# Minibinder replacements against a Chitinimonas arctica YdaT domain

The site on this bacterial toxin YdaT domain-containing protein mixes small alanines and exposed aromatic rings with threonines and charges of both signs. A binder has to cover the nonpolar patches without leaving nearby polar groups short of partners.

Target sequence: MPGERMYRMTHSPSEILRTELENWRKDAGWSQETLTATVVEAHFALAAEVSTEITFQRGRDAYQDMRTNKTRLYRWLSVDSADPALPADMVPSILAALPVERRLRAAMAMLGDACQLSIMPRHAKCEGLNVLDLVAETNKEASEGTQALVSLARNPTPEAARKALSEVTHAEAAFHHARVEIEASIAEEDHDPA

Starting binder, 81 residues: GLSPEERRGREIEEVLAEGIPDAEPPQRHIAFQLVWRANDMPHAEVEERIRFLRPAQADEYIALFRRLIAILRRRERRRAA

Co-folded model of the target and the binder:
């Protein structure tokens, strides 16, 4: 059935986020407290405590607050049906905490497949003028994409098709990055940030 | 006595009392978590995450982090002597 996205019924957004957070923590060799600290930092950096009414402890006893926050996060991540479910409003904070590869994988599993969308990372903001860097990146990737398409036209093998797909995808990402940076620049000029 | 985690937490609180004695709770909380993470995470990774999450204040927070780590290392050397 076109449009049907086969997301296994046992893979909820909470399961996806739990899996990526716990695999990251285990791969890095971190404590649960350290993982929680990264989620809580992302939550406050996004100012999500204002928009979501979800907050974490940040009083004068930082160690105790860290332990309290860890207990709260891990109850949300628990597979035990008696524990409260992970709030939807925590999704941006958890995604922002994850490294980019895990963030992208989680977002694609939660939203991209279900919505038939491609999700791509934005590049980090450059201080100062980034337009010349965007020109260089787009020019390089477009040239490589074009060369790969020419090669495919001359020798249409499955290997040439895979190469062309990879290079065209890189070119698409470069232009997407440029669009996102331009949009952000326009938004900064147009809005009162207060 | 204290667990290793509790000892680490108390030592970090002493480092904050030395390095930022007048910090308000939100700044103190951020500082505590930066130093805590440095035990589990390379310092370059801590700094990279600061730049990603707080780009407007990154230089300030990185400088704070480095100062607190220097205090922590000095205190550890004193205890070892």
């Amino acid at each position: 059935m076109p449009g049907e996205r086969m997301y296994r019924m046992t893979h909820s957004p909470s399961e996806i986020l739990r899996t990526e957070l716990e695999n990251w923590r285990k791969d890095a060799g971190w404590s649960q407290e350290t993982l929680t600290a990264t989620v809580v930092e992302a939550h406050f950096a996004l100012a999500a405590e204002v928009s979501t009414e979800i907050t974490f402890q940040r009083g004068r006893d930082a160690y105790q607050d860290m332990r309290t926050n860890k207990t709260r996060l891990y109850r949300w991540l628990s597979v035990d049906s008696a524990d409260p479910a992970l709030p939807a409003d925590m999704v941006p904070s958890i995604l922002a905490a994850l490294p980019v590869e895990r963030r992208l994988r989680a977002a694609m599993a939660m939203l991209g497949d279900a919505c038939q969308l491609s999700i791509m990372p934005r590049h980090a903001k450059c201080e100062g003028l980034n337009v010349l860097d965007l020109v260089a990146e787009t020019n390089k990737e477009a040239s490589e994409g074009t060369q790969a398409l020419v090669s495919l036209a001359r020798n249409p093998t499955p290997e040439a098709a895979r190469k062309a797909l990879s290079e065209v995808t890189h070119a698409e990402a470069a232009f997407h990055h440029a669009r996102v940076e331009i949009e952000a620049s326009i938004a900064e000029e147009d809005h009162d940030p207060a | 006595g204290l667990s290793p985690e509790e000892r680490r937490g108390r030592e970090i609180e002493e480092v904050l009392a030395e390095g930022i004695p007048d910090a308000e709770p939100p700044q103190r909380h951020i500082a505590f978590q930066l130093v805590w993470r440095a035990n589990d995470m390379p310092h370059a990774e801590v700094e990279e995450r600061i730049r990603f999450l707080r780009p407007a204040q990154a230089d300030e927070y990185i400088a704070l982090f480095r100062r607190l780590i220097a205090i922590l290392r000095r205190r550890e050397r004193r205890r070892a002597a």

Structures and binding effects are all computed, not measured, and may be mistaken. The binder's second helix supplies most starting contacts, with Phe32 and Trp36 against target Tyr63 and Met66. Each round alters the working design, the best binder so far.

## Round 1: glutamine 33 to tyrosine

Model output for glutamine 33 to tyrosine shows improved binding. In the binder's second helix, glutamine rests against target Ala37. Tyrosine keeps that contact, reaches target Val40 and Met66, and hydrogen-bonds to Asn69. A ring with a polar tip plausibly suits this mixed surface in the current arrangement. Tyr33 enters the working design.

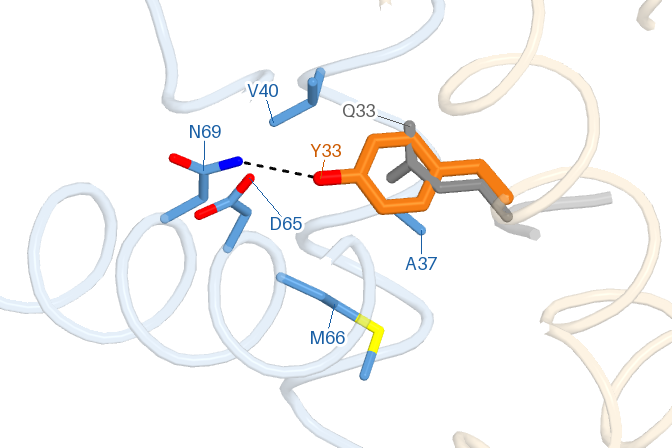
Glutamine 33 to tyrosine near target Ala37, Val40, Met66 and Asn69, with the old side chain gray, the new orange and target residues blue. Here and below, any dashes link polar atoms that lie close in one sampled model; only those that persist from model to model count as bonds in the text.

## Round 2: leucine 53 to phenylalanine

The binder is changed by leucine 53 to phenylalanine, and predicted binding suffers. Both side chains, on the third helix, cover target Ala42 and Ala45. The ring adds target Ala96, but binder Phe52 loses that same partner and Arg49 stops packing on Ala97. The extra bulk may displace these neighbors, and Leu53 stays.

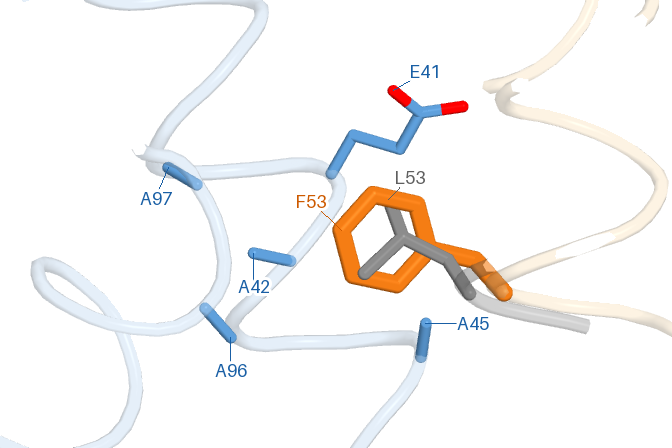
Leucine 53 to phenylalanine beside target Ala42, Ala45 and Ala96.

## Round 3: aspartate 40 to glutamate

Under aspartate 40 to glutamate, modelled binding is better. At the end of the second helix, aspartate contacts target Trp30 and hydrogen-bonds to Thr34. Glutamate retains these and adds hydrogen bonds to the backbone and side chain of target Ser31. The extra methylene probably brings the carboxylate within easier reach of these donors. Glu40 is kept.

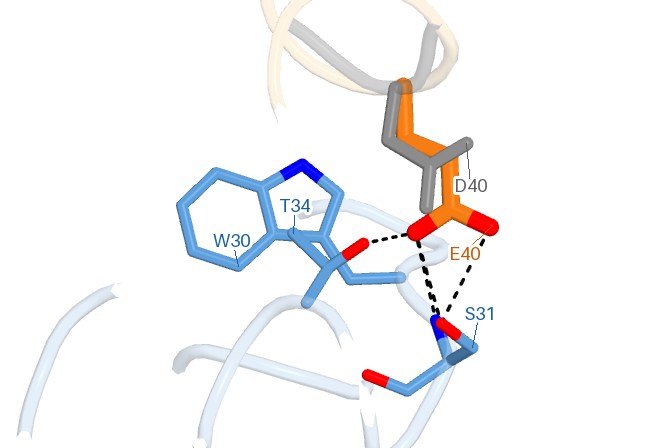
Aspartate 40 to glutamate with target Trp30, Ser31 and Thr34.

## Round 4: proline 25 to asparagine, phenylalanine 32 to methionine, leucine 53 to methionine

Predicted affinity for these three replacements is severely compromised. The variant cannot be placed reliably, so its contacts are unknown. Previously, Pro25 met target Gly59, Phe32 covered Ala62, Tyr63 and Met66, and Leu53 met Glu41, Ala42 and Ala45. More flexible side chains may loosen the fit, but none can be singled out. All are dropped.

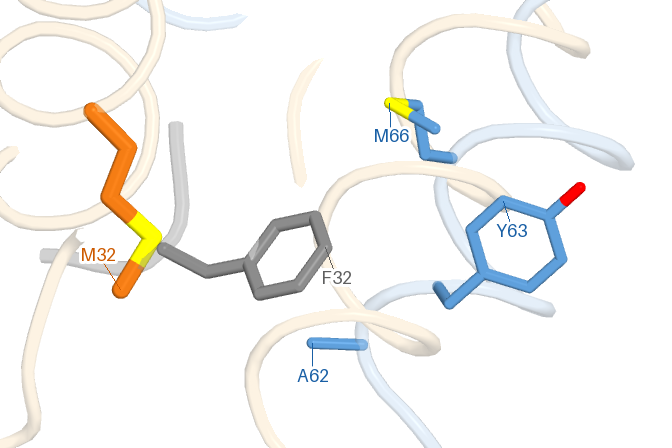
Phenylalanine 32 to methionine, overlaid on the earlier pose, near target Ala62, Tyr63 and Met66.

## Round 5: glutamate 5 to lysine, arginine 49 to tyrosine

The model says this pair weakens the interface. Glu5, in the first helix, only grazes target Tyr63, whereas lysine forms a salt bridge with target Glu33. In the third helix, Tyr49 lies against target Thr38, giving up arginine's hydrogen bond to the Ala97 backbone. The new salt bridge does not guarantee a net gain, and the pair is set aside.

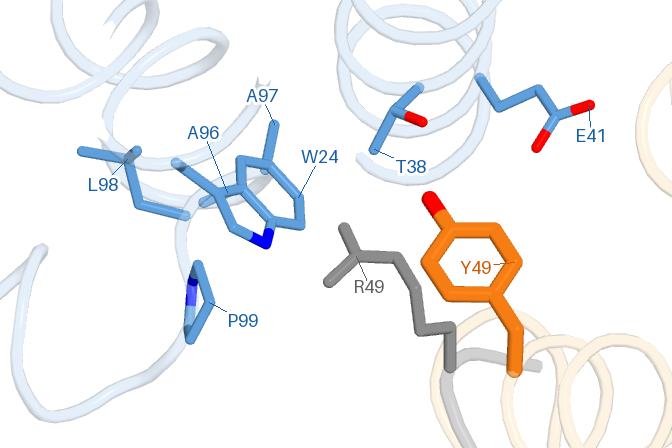
Arginine 49 to tyrosine among target Thr38, Glu41 and Ala97.

## Round 6: glycine 9 to leucine

Relative to the working design, glycine 9 to leucine gives a far poorer predicted binder. Glycine, in the first helix, just brushes target Tyr63, and the leucine variant has no dependable placement. Glycine may leave room that a large side chain would crowd, so it stays.

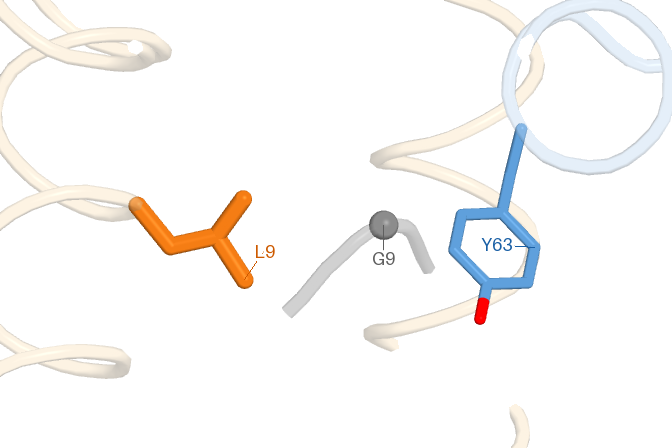
Glycine 9 to leucine, overlaid on the earlier pose, beside target Tyr63.

## Round 7: arginine 49 to tyrosine, phenylalanine 52 to arginine

Model output for this third-helix pair indicates improved binding. Tyr49 trades the target's Ala97 backbone for packing and a hydrogen bond with Glu41. Arg52 gives up phenylalanine's contacts with target Ala96 and Arg103 and finds no stable partner. Tyrosine's hydroxyl suits a carboxylate, but its different outcome in round 5 suggests that context matters. Both are carried forward.

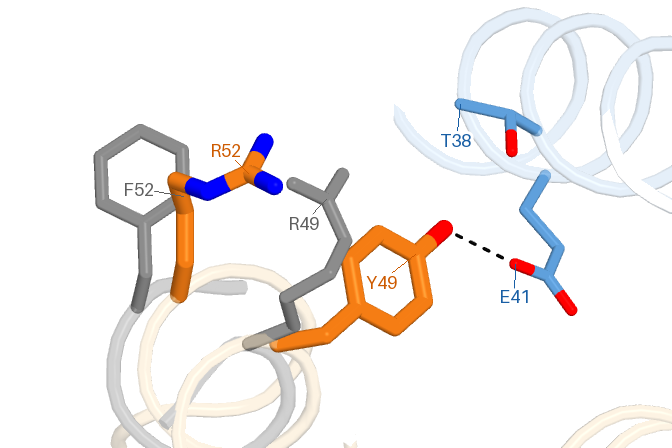
Arginine 49 to tyrosine and phenylalanine 52 to arginine near target Thr38 and Glu41, with the old binder overlaid on the new pose.

## Round 8: glycine 9 to lysine, tyrosine 49 to phenylalanine

With these two replacements, predicted binding is heavily impaired. Lys9 gains a salt bridge to target Asp61 and packs against Tyr63, but binder Arg10 and Glu6 lose those respective contacts. Phe49 touches target Thr38 and Glu41 without the hydrogen bond. Crowding at position 9 would fit round 6, although the missing hydroxyl could also contribute. Neither is kept.

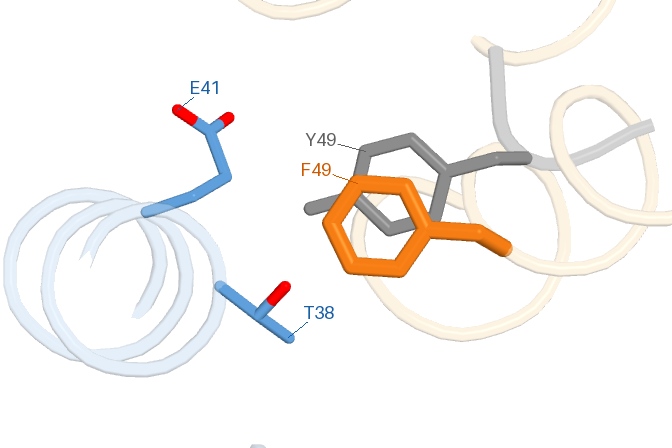
Tyrosine 49 to phenylalanine against target Thr38 and Glu41.

## Round 9: glutamate 6 to isoleucine, glutamate 45 to aspartate

Under this pair, computed binding is worse. Ile6 lies against target Tyr63 as glutamate did, and position 45, in the third helix, has no lasting target contact either way. The contacts do not explain the decline. Both glutamates remain.

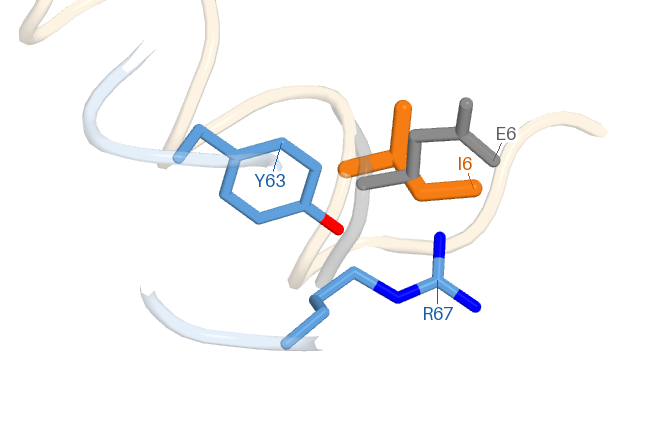
Glutamate 6 to isoleucine near target Tyr63 and Arg67.

## Round 10: glutamate 13 to lysine, tyrosine 49 to glutamate

Predicted affinity for this combination is compromised. Lys13, in the first helix, turns an unfavorable charge pairing with target Asp61 into a salt bridge. However, glutamate's hydrogen bonds to the target backbone at Ala62 and Tyr63 disappear, as does binder Arg10's bridge to Asp61. Glu49 loses target Glu41 and only skims Thr38. Either replacement could be responsible, and both are dropped.

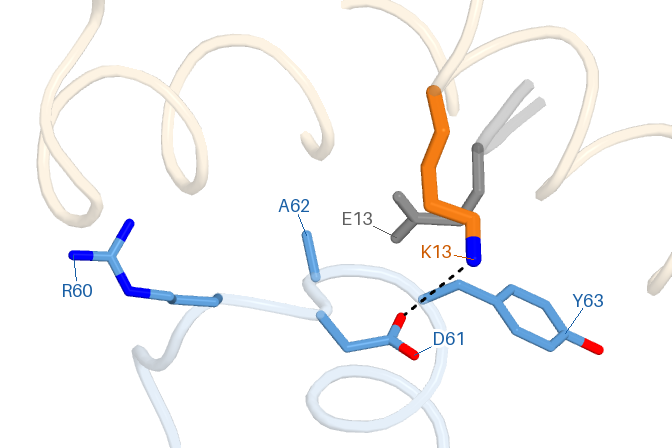
Glutamate 13 to lysine beside target Asp61, Ala62 and Tyr63.

## Round 11: histidine 29 to glutamate, phenylalanine 32 to tyrosine, tyrosine 33 to arginine

The model says these second-helix replacements greatly weaken the interface. No trustworthy arrangement emerges. His29 had hydrogen-bonded to target Gly59 and Asp65, while both rings met target Met66. An acid near Asp65 or added polarity over Met66 could be costly, but the effects cannot be separated. The working design stands.

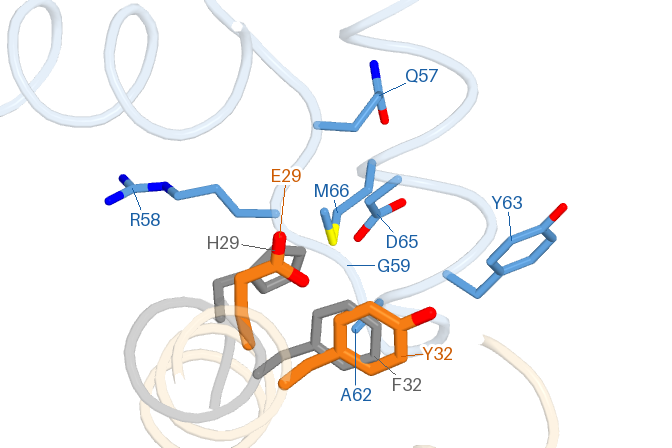
Histidine 29 to glutamate and phenylalanine 32 to tyrosine near target Gly59, Tyr63, Asp65 and Met66.

## Round 12: arginine 37 to leucine

Against the working design, arginine 37 to leucine makes a much poorer predicted binder. From the second helix, arginine hydrogen-bonds to target Thr38 and pairs with Glu41. Leucine offers only packing on target Ala37, which apparently cannot replace those polar interactions. Arg37 stays.

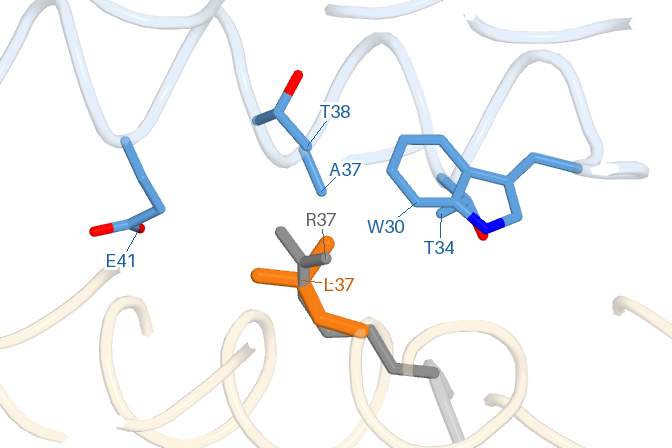
Arginine 37 to leucine with target Ala37, Thr38 and Glu41.

## Round 13: tyrosine 33 to valine, leucine 53 to phenylalanine, glutamine 57 to glutamate

Model output for this trio shows improved binding. Val33 keeps target Ala37 but releases Glu41 and Met66. Phe53 extends leucine's contact with target Glu41 to Thr38 and Ala42, while loop position 57 still has no steady partner. The ring may fit better than in round 2 because its neighbors have changed, though no replacement earns individual credit. All three join the working design.

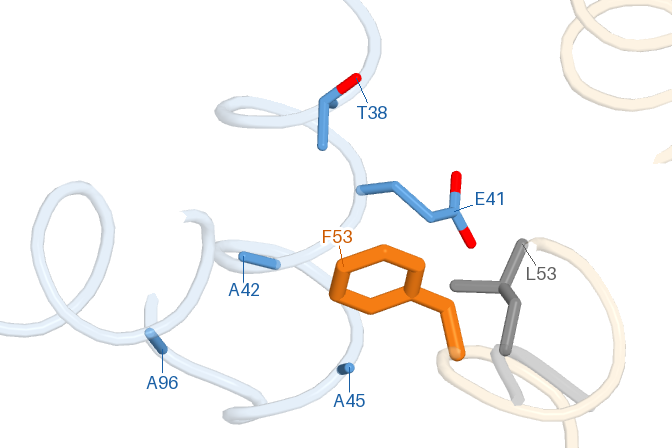
Leucine 53 to phenylalanine against target Thr38, Glu41 and Ala42.

## Round 14: histidine 29 to leucine

When histidine 29 changes to leucine, predicted binding is impaired. Leucine keeps the contact with target Arg58 and adds Ala62, while binder Arg10 loses its salt bridge to Asp61. That loss, or a nonpolar group in charged surroundings, may outweigh the added packing. His29 is retained.

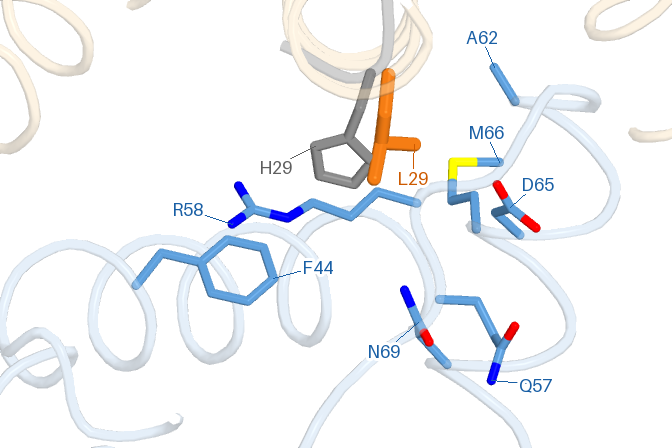
Histidine 29 to leucine near target Arg58, Ala62 and Asp65.

## Round 15: valine 33 to phenylalanine

Under valine 33 to phenylalanine, modelled binding is far worse. The ring keeps target Ala37 and reaches Met66, but binder Phe32 loses Met66, Arg37 loses packing on Thr34, and Glu40 on Trp30. Since tyrosine helped earlier, the trouble may be this ring's fit in the revised interface, rather than size alone. Val33 stays.

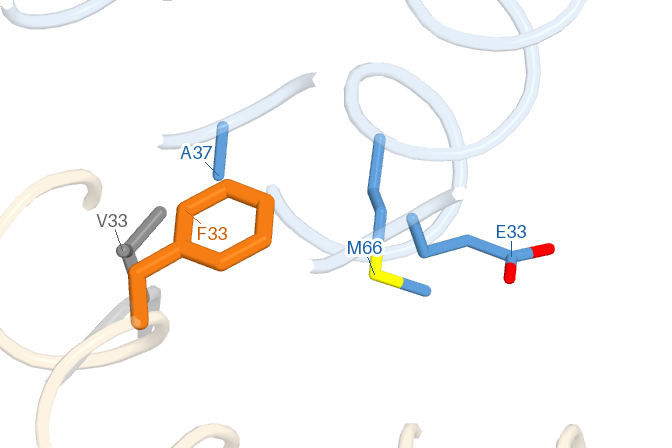
Valine 33 to phenylalanine with target Ala37 and Met66.

## What the target wants from a binder

The best design comes from round 13 and is predicted to bind far better than the start, with a confidently modelled interface. It carries Val33, Glu40, Tyr49, Arg52, Phe53 and Glu57.

Final binder: GLSPEERRGREIEEVLAEGIPDAEPPQRHIAFVLVWRANEMPHAEVEEYIRRFRPAEADEYIALFRRLIAILRRRERRRAA

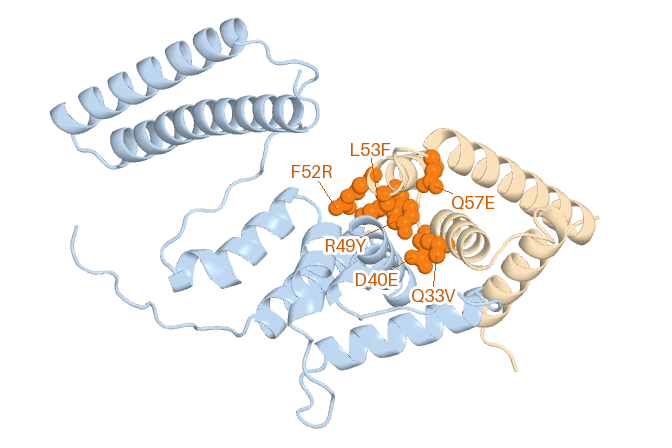
The final complex, with target pale blue, binder pale orange and changed side chains as orange spheres.

The predictions favor a second helix with aromatic Phe32 and Trp36 over target Tyr63 and Met66, though neither was varied alone. Single replacements support histidine at binder position 29, arginine at 37 near target Thr38, and glutamate at 40 for target Ser31 and Thr34.

Other preferences come from combinations. Compact Val33 accompanies Tyr49 and Phe53, whose rings cover target Thr38 and Glu41. Arg52 ends up hydrogen-bonding to the target backbone from Ala96 to Leu98, and Glu13 to that of Ala62 and Tyr63.

The predictions disfavor bulk at binder position 9, leucine at 29 or 37, and phenylalanine at 33 in the final setting. They also caution against gaining a salt bridge or packing contact by taking it from a neighbor.